User: The target is an Rv0623-like transcription factor from Shimia. Where does my 80-residue minibinder sit on it?

Target: MTVDELLKQARNLSEEIKGTEGQERYDLHQKLHRAIENIRLQGGHVPAYLRDLDLDLVDEEVEDVFDNMPV

Starting binder: SIKEMVEEFKNILEKILKEAKNKEEFKFLMKKDGRGLYKQIKAAMDELLKEGILSKEEVTSVLYEILDAMAEVIEKFKNQ

Modelled complex:
Amino acid sequence: MTVDELLKQARNLSEEIKGTEGQERYDLHQKLHRAIENIRLQGGHVPAYLRDLDLDLVDEEVEDVFDNMPV
Amino acid sequence: SIKEMVEEFKNILEKILKEAKNKEEFKFLMKKDGRGLYKQIKAAMDELLKEGILSKEEVTSVLYEILDAMAEVIEKFKNQ
Repeated sequence: MTVDELLKQARNLSEEIKGTEGQERYDLHQKLHRAIENIRLQGGHVPAYLRDLDLDLVDEEVEDVFDNMPV
Repeated sequence: SIKEMVEEFKNILEKILKEAKNKEEFKFLMKKDGRGLYKQIKAAMDELLKEGILSKEEVTSVLYEILDAMAEVIEKFKNQ
């Protein structure tokens, strides 16, 4: 995929993530993270709001592990 | 440094794995000591990010490293 196609995918994923929770939210975030990484690997620029969202979501996942440990 | 704090985090997780006698103690120690150090690491990274010393990509990468370390220790605990 081109950088422009990956950016469109990432923007769409960022909208889909709104209002989601649980496994759906986690799965959408994994797709977003991969798109962001692929943009970087191709030398593309990732907009700040997507980088902010990726960081916010991984922080959310760390906190969720502490709150809901699967042991 | 952030790298040193992450190594300390991993060491605390291994200590919790060794010391916890049951699920409830494991959860308690993870929430007390594990989350405590996580919060310190996150606060330090947030400050360095604000100062322009770290990028958001570097902070995100560290958080994935922390997630992976937690997942590994949780899996080890489940298999004891």

Expert: Binder helices 2 and 3 cover the target's acidic helical stretch from Asp52 to Asp67, its neighboring His29 and His33, and its hydrophobic tail, Met69 to Val71. Every structure and outcome here is predicted, and none is measured.

User: Would Lys23Trp/Met30Trp in the binder change its binding?

Expert: Yes, it is predicted to bind far more weakly. Both helix 2 tryptophans reach target Phe66, but binder Phe26 loses target Met69 and Val71. Their bulk may disrupt packing around the tail.

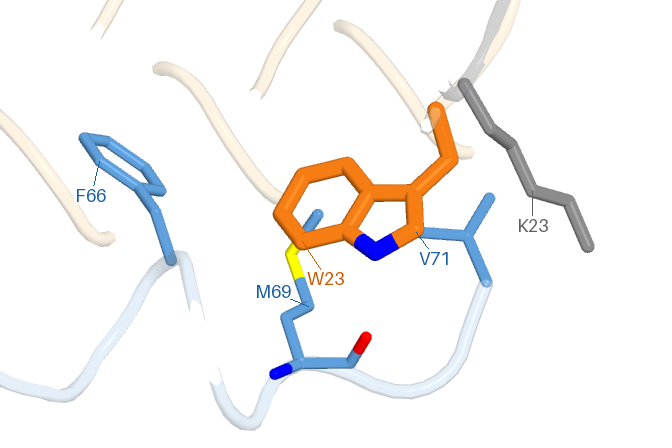
Lys23Trp beside target Phe66, Met69 and Val71, with the old side chain gray, the new orange and target residues blue. Throughout, dashed lines are the polar contacts of just the one model drawn; the text goes by what most predictions agree on, which may be fewer bonds.

User: Does Phe9Leu/Lys27Glu/Lys56Arg/Met70Arg hurt or help?

Expert: It hurts predicted binding badly. Arg56 keeps the salt bridge to target Asp52, but Glu27 releases the tail, and position 70 loses target Val62 and Phe66. The new charges probably suit these hydrophobic surfaces poorly.

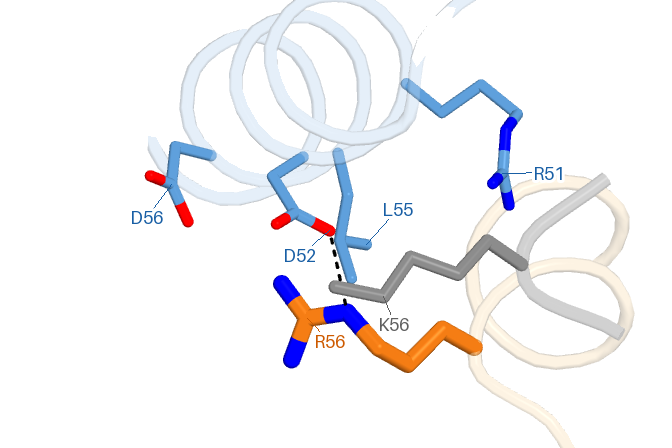
Lys56Arg near target Arg51, Asp52 and Leu55.

User: What is your verdict on Val59Ile/Tyr64Phe?

Expert: A predicted help, and this variant becomes the parent for further mutations. On helix 3, Ile59 still touches target Leu55. Phe64 trades a hydrogen bond to target His29 for packing against it, keeping target His33 and Val58. A plain ring may fit better there, though either mutation could be responsible.

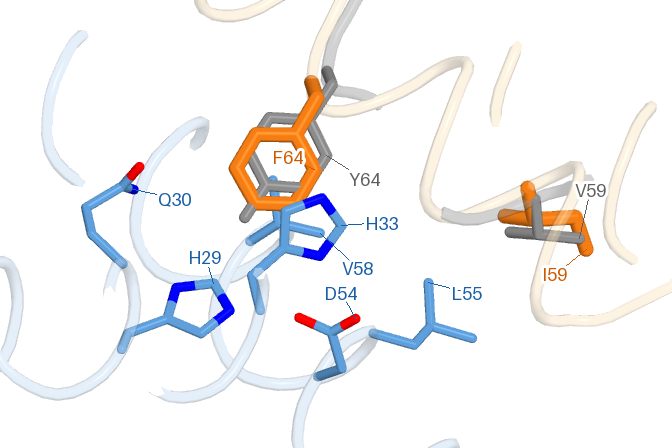
Tyr64Phe and Val59Ile with target His29, His33, Leu55 and Val58.

User: How would Phe9Leu/Phe26Tyr/Arg35Glu/Lys78Arg fare against this parent?

Expert: Far worse, by prediction. Arg35 bridges to target Glu63 and Asp67, whereas Glu35 puts a like charge beside that aspartate. Positions 26 and 78 also lose the target's tail, so repulsion and lost packing may both contribute.

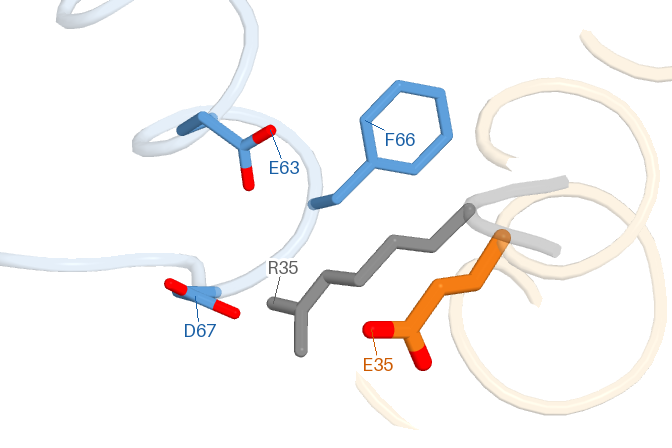
Arg35Glu beside target Glu63, Phe66 and Asp67.

User: Would Phe64Tyr/Lys78Leu bind any differently?

Expert: Yes, more weakly in the prediction. Leu78 keeps contact with target Val71. Tyr64 restores the hydrogen bond to target His29, while binder Thr60 loses target Asp54, suggesting that the hydroxyl shifts nearby packing.

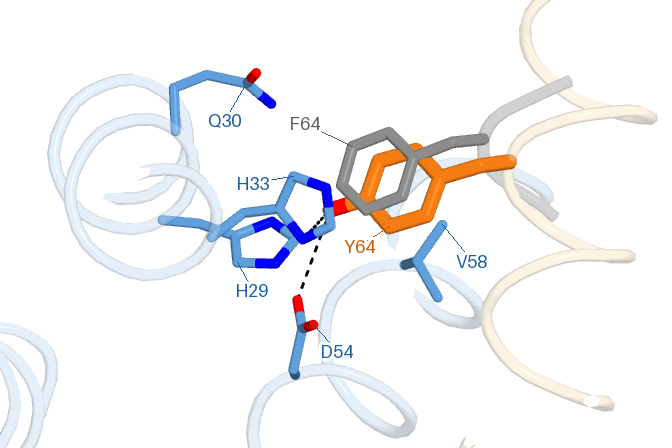
Phe64Tyr among target His29, His33 and Asp54.

User: Say whether Arg35Leu/Lys56Ile/Met70Pro/Lys78Met hurts or helps.

Expert: It greatly hurts modelled binding. Leu35 and Ile56 give up salt bridges to the target's acidic stretch, and proline at 70, lacking a backbone amide hydrogen, probably distorts helix 3.

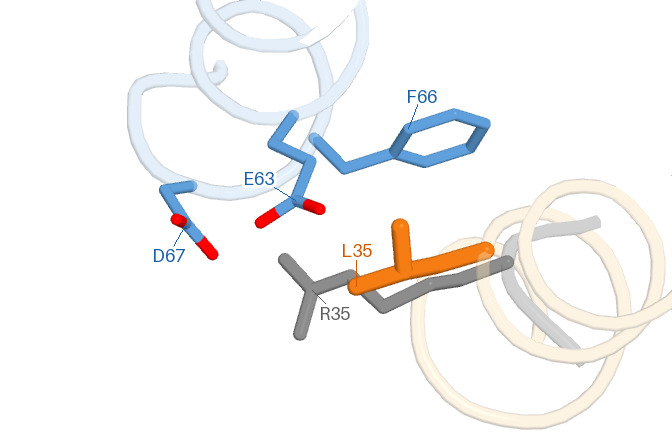
Arg35Leu near target Glu63, Phe66 and Asp67.

User: Is Tyr38Val/Phe64Met a help, a hindrance or neither?

Expert: Neither, as computed. Val38 loses target Asp59 and Val62 but keeps Phe66, and Met64 loses target His29. Binder Lys42 gains salt bridges to target Asp59 and Glu63, which may compensate.

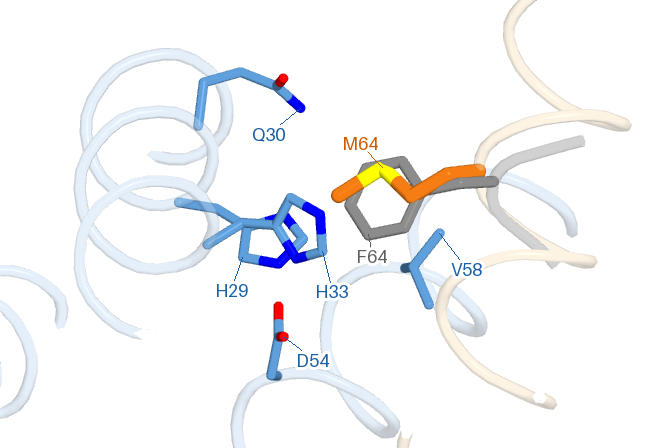
Phe64Met with target His29, His33 and Val58.

User: Were the binder to carry Lys42Pro/Lys56Arg/Phe64Trp/Ile74Leu, how would it fare?

Expert: It is expected to fall far below the parent. The contacts don't explain this: most persist, and Trp64 adds a hydrogen bond to target His33. Proline within helix 2 is a plausible cause.

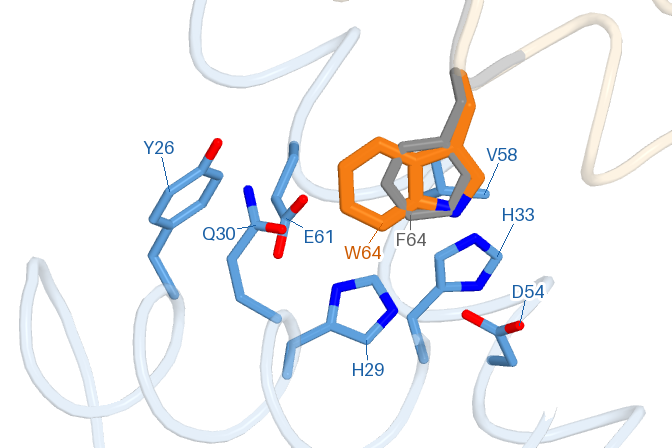
Phe64Trp beside target His29, Gln30, His33 and Val58.

User: Would Lys31Tyr/Arg35Met/Tyr38Arg/Ile59Phe alter binding?

Expert: Yes, predicted binding is much weaker. Arg38 bridges to target Asp59 but leaves Phe66, and Met35 cannot pair with target Glu63 or Asp67. Binder Lys39 loses its bridge too. Together, these losses may outweigh Tyr31's added packing on target Met69.

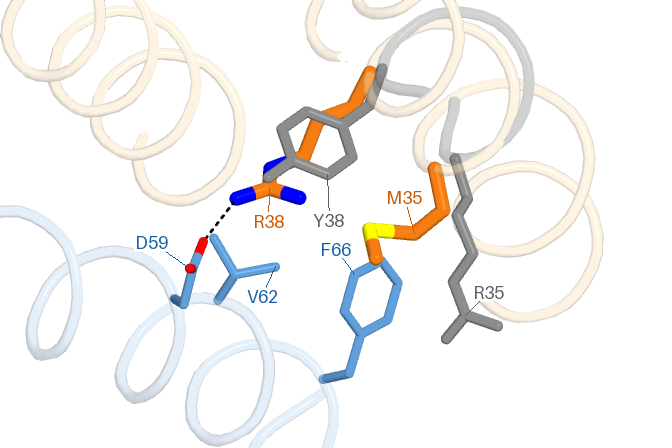
Tyr38Arg and Arg35Met with target Asp59, Val62 and Phe66.

User: Does Leu63Ser/Phe64His help or hurt?

Expert: It hurts, by prediction. His64 hydrogen-bonds to target His33 and Asp54 but loses His29. The small Ser63 loses target Asp59, and binder Ile66 leaves target Val62, suggesting looser packing along helix 3.

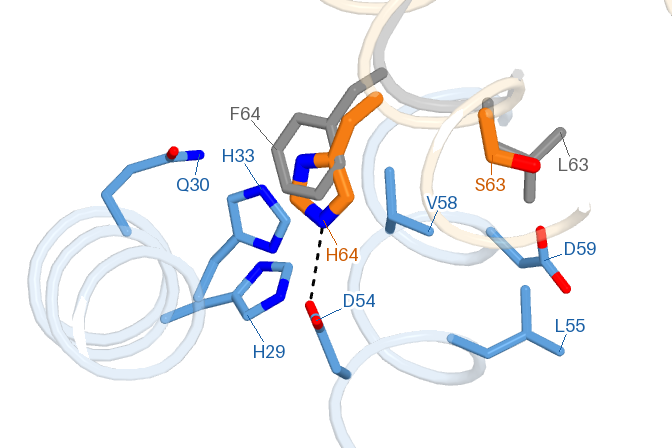
Phe64His and Leu63Ser near target His33, Asp54, Val58 and Asp59.

User: How do you judge Phe64Tyr/Ile74Gln?

Expert: A large predicted hindrance. Tyr64 loses target His29, and Gln74 exchanges target Pro70 for Val71. A polar amide probably suits the hydrophobic tail less well than isoleucine, though its effect isn't isolated.

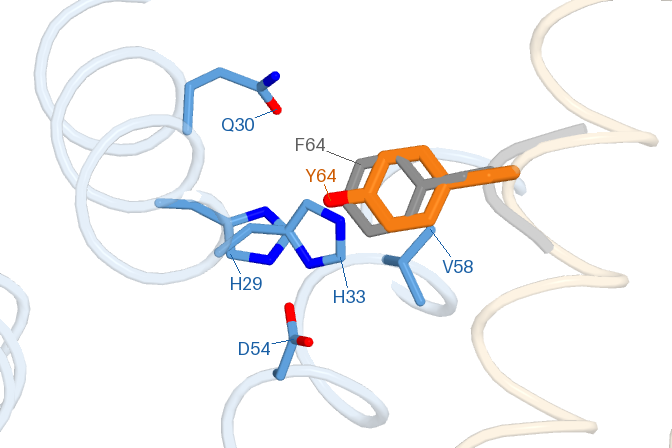
Phe64Tyr beside target His29, His33 and Val58.

User: How would Lys27Leu/Lys56Glu/Glu57Leu/Leu67Glu compare with the parent?

Expert: On par, in the prediction. Leu27 keeps the tail contacts. Leu57 loses a salt bridge to target Arg40, while Glu56 gains one to target Arg51. That gain may help offset placing Glu56 near target Asp52 and Glu67 near target Glu61.

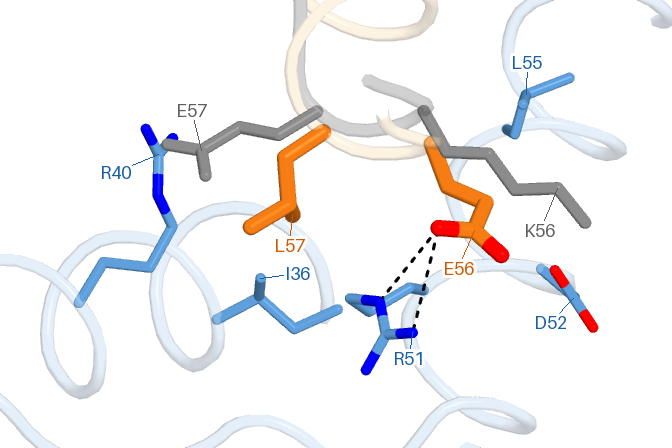
Lys56Glu and Glu57Leu with target Arg40, Arg51 and Asp52.

User: Would Arg35Ile/Phe64His make a difference?

Expert: No, predicted binding is essentially unchanged. Ile35 keeps target Phe66 but loses its salt bridges. His64's hydrogen bonds to target His33 and Asp54, and a bridge from binder Lys42 to target Asp59, may compensate. Arg35 therefore seems replaceable in some settings.

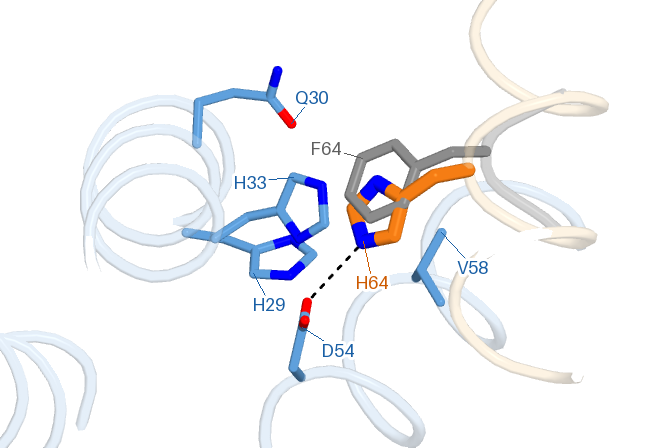
Phe64His among target His29, His33 and Asp54.

User: Say whether Lys31Arg/Gly34Ala/Lys39Arg/Phe64Met helps or hurts.

Expert: Neither, as modelled. Arg31 hydrogen-bonds to the target's backbone, Ala34 rests against target Phe66, and Arg39 keeps the bridge to target Glu63. Met64 retains only target His33, perhaps cancelling any gain on helix 2.

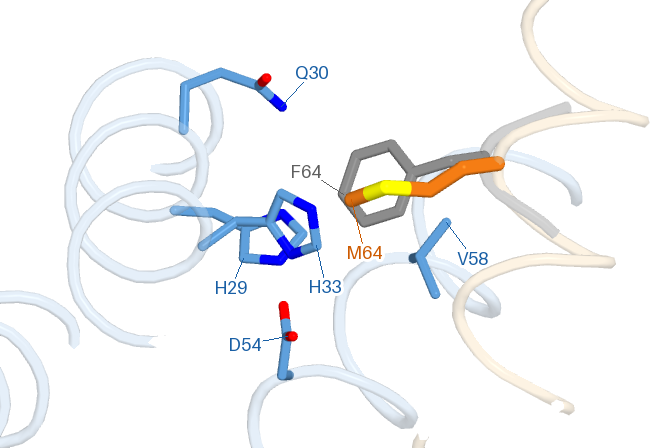
Phe64Met near target His29, His33 and Val58.

User: What is your verdict on Gly34Ala/Arg35Lys/Lys39Arg/Phe64Tyr?

Expert: A predicted hindrance. Positions 35 and 39 keep their salt bridges, and Tyr64 hydrogen-bonds to target His29. Binder Thr60 again loses target Asp54, as with each return to tyrosine, which casts suspicion on the hydroxyl.

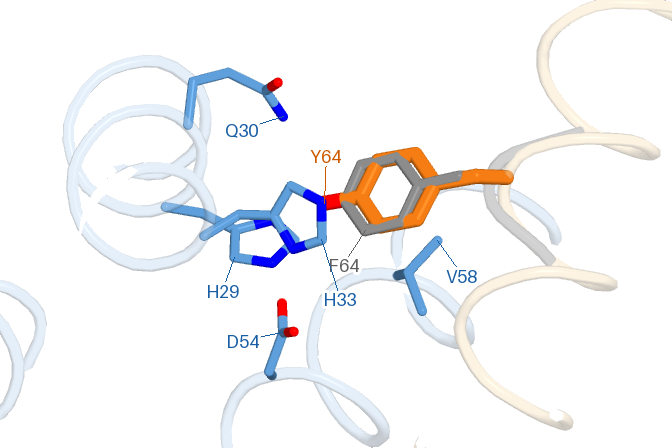
Phe64Tyr with target His29, His33 and Asp54.

User: How would the binder fare with Leu63Glu/Phe64Glu?

Expert: It is expected to do worse than the parent. Both glutamates still touch target Val58, but Glu63 lies near target Asp59, and Glu64 near target Asp54 and Glu61. Repulsion is the likely cost.

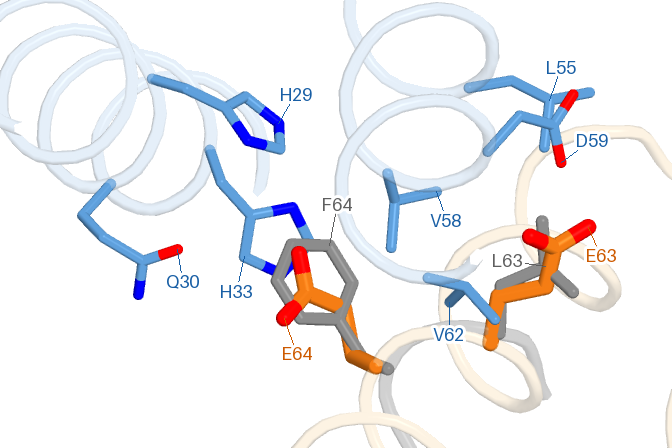
Phe64Glu and Leu63Glu beside target His33, Val58 and Asp59.

User: Would Phe28Met/Tyr38Val/Met70Leu/Ala71Leu bind differently from the parent?

Expert: Yes, it is predicted to bind more strongly, and it becomes the parent. Leu70 keeps target Val65 and Phe66 while losing Val62, Leu71 grazes target Tyr26 and Val65, and Met28 has no lasting target contact. Val38 again accompanies Lys42 bridges to target Asp59 and Glu63, perhaps by making room. Since Val38 also appears in a neutral variant, and nothing is isolated here, the credit goes to the combination.

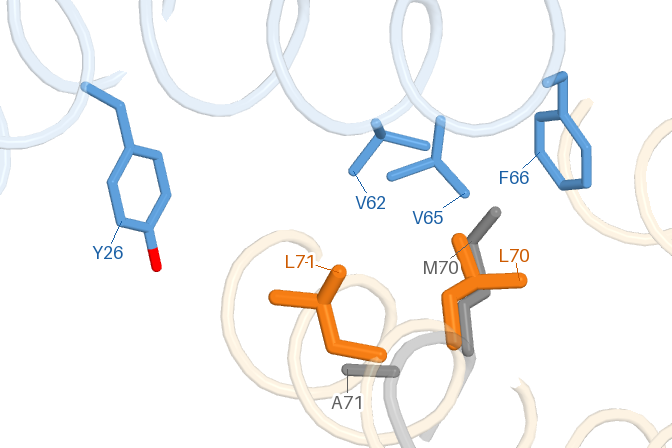
Met70Leu and Ala71Leu with target Tyr26, Val62, Val65 and Phe66.

User: Does Phe26Trp/Met30Leu/Lys31His/Phe64Asn hurt or help?

Expert: It hurts predicted binding. Leu30 and His31 gain target Phe66, but Trp26 loses target Val71, and Asn64 loses target His29 and His33. Asparagine is probably too small to replace the ring.

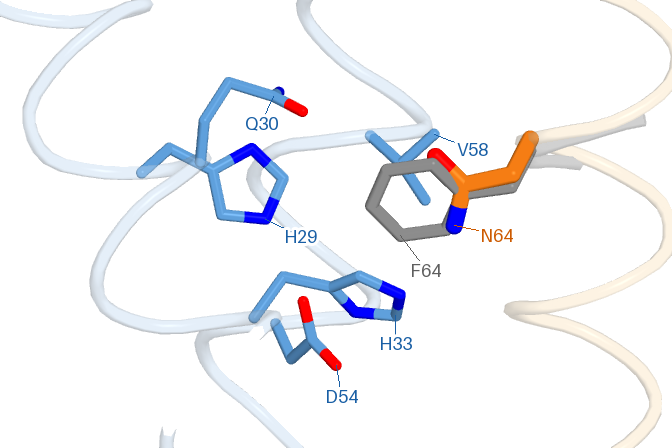
Phe64Asn near target His29, His33 and Val58.

User: Which design comes out best?

Expert: The one carrying Phe28Met/Tyr38Val/Val59Ile/Tyr64Phe/Met70Leu/Ala71Leu, predicted to bind far better than the start.

Its sequence: SIKEMVEEFKNILEKILKEAKNKEEFKMLMKKDGRGLVKQIKAAMDELLKEGILSKEEITSVLFEILDALLEVIEKFKNQ

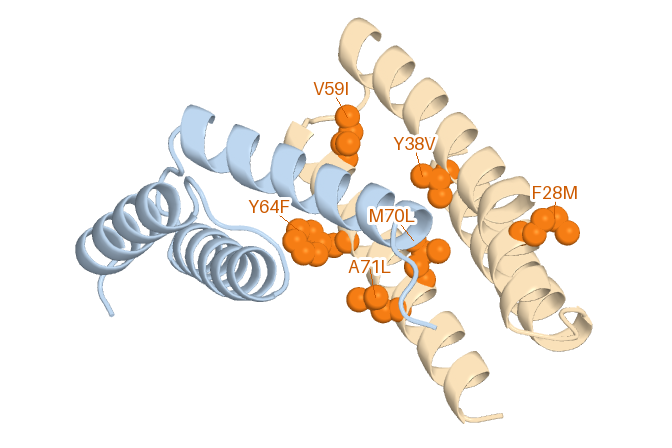
The final complex, with the target pale blue, the binder pale orange and side chains differing from the start as orange spheres.

User: What does this target want from a binder?

Expert: The predictions favor hydrophobic packing bordered by complementary charges. On helix 3, that means Phe64 against target His29, His33 and Val58, with Leu63, Ile66 and Leu70 following the target helix. Binder Phe26, Met30, Ile74 and Phe77 supply nonpolar surfaces for the target's tail.

They also favor positive side chains at binder 35, 42 and 56, facing the target's acids, and accept a small valine at 38. Individual salt bridges appear negotiable when others form.

They disfavor helix prolines, paired tryptophans at 23 and 30, acids at 35, 63 and 64, tyrosine at 64, and polar replacements at 63, 70 and 74. Because every variant combines mutations, each of these preferences remains an inference.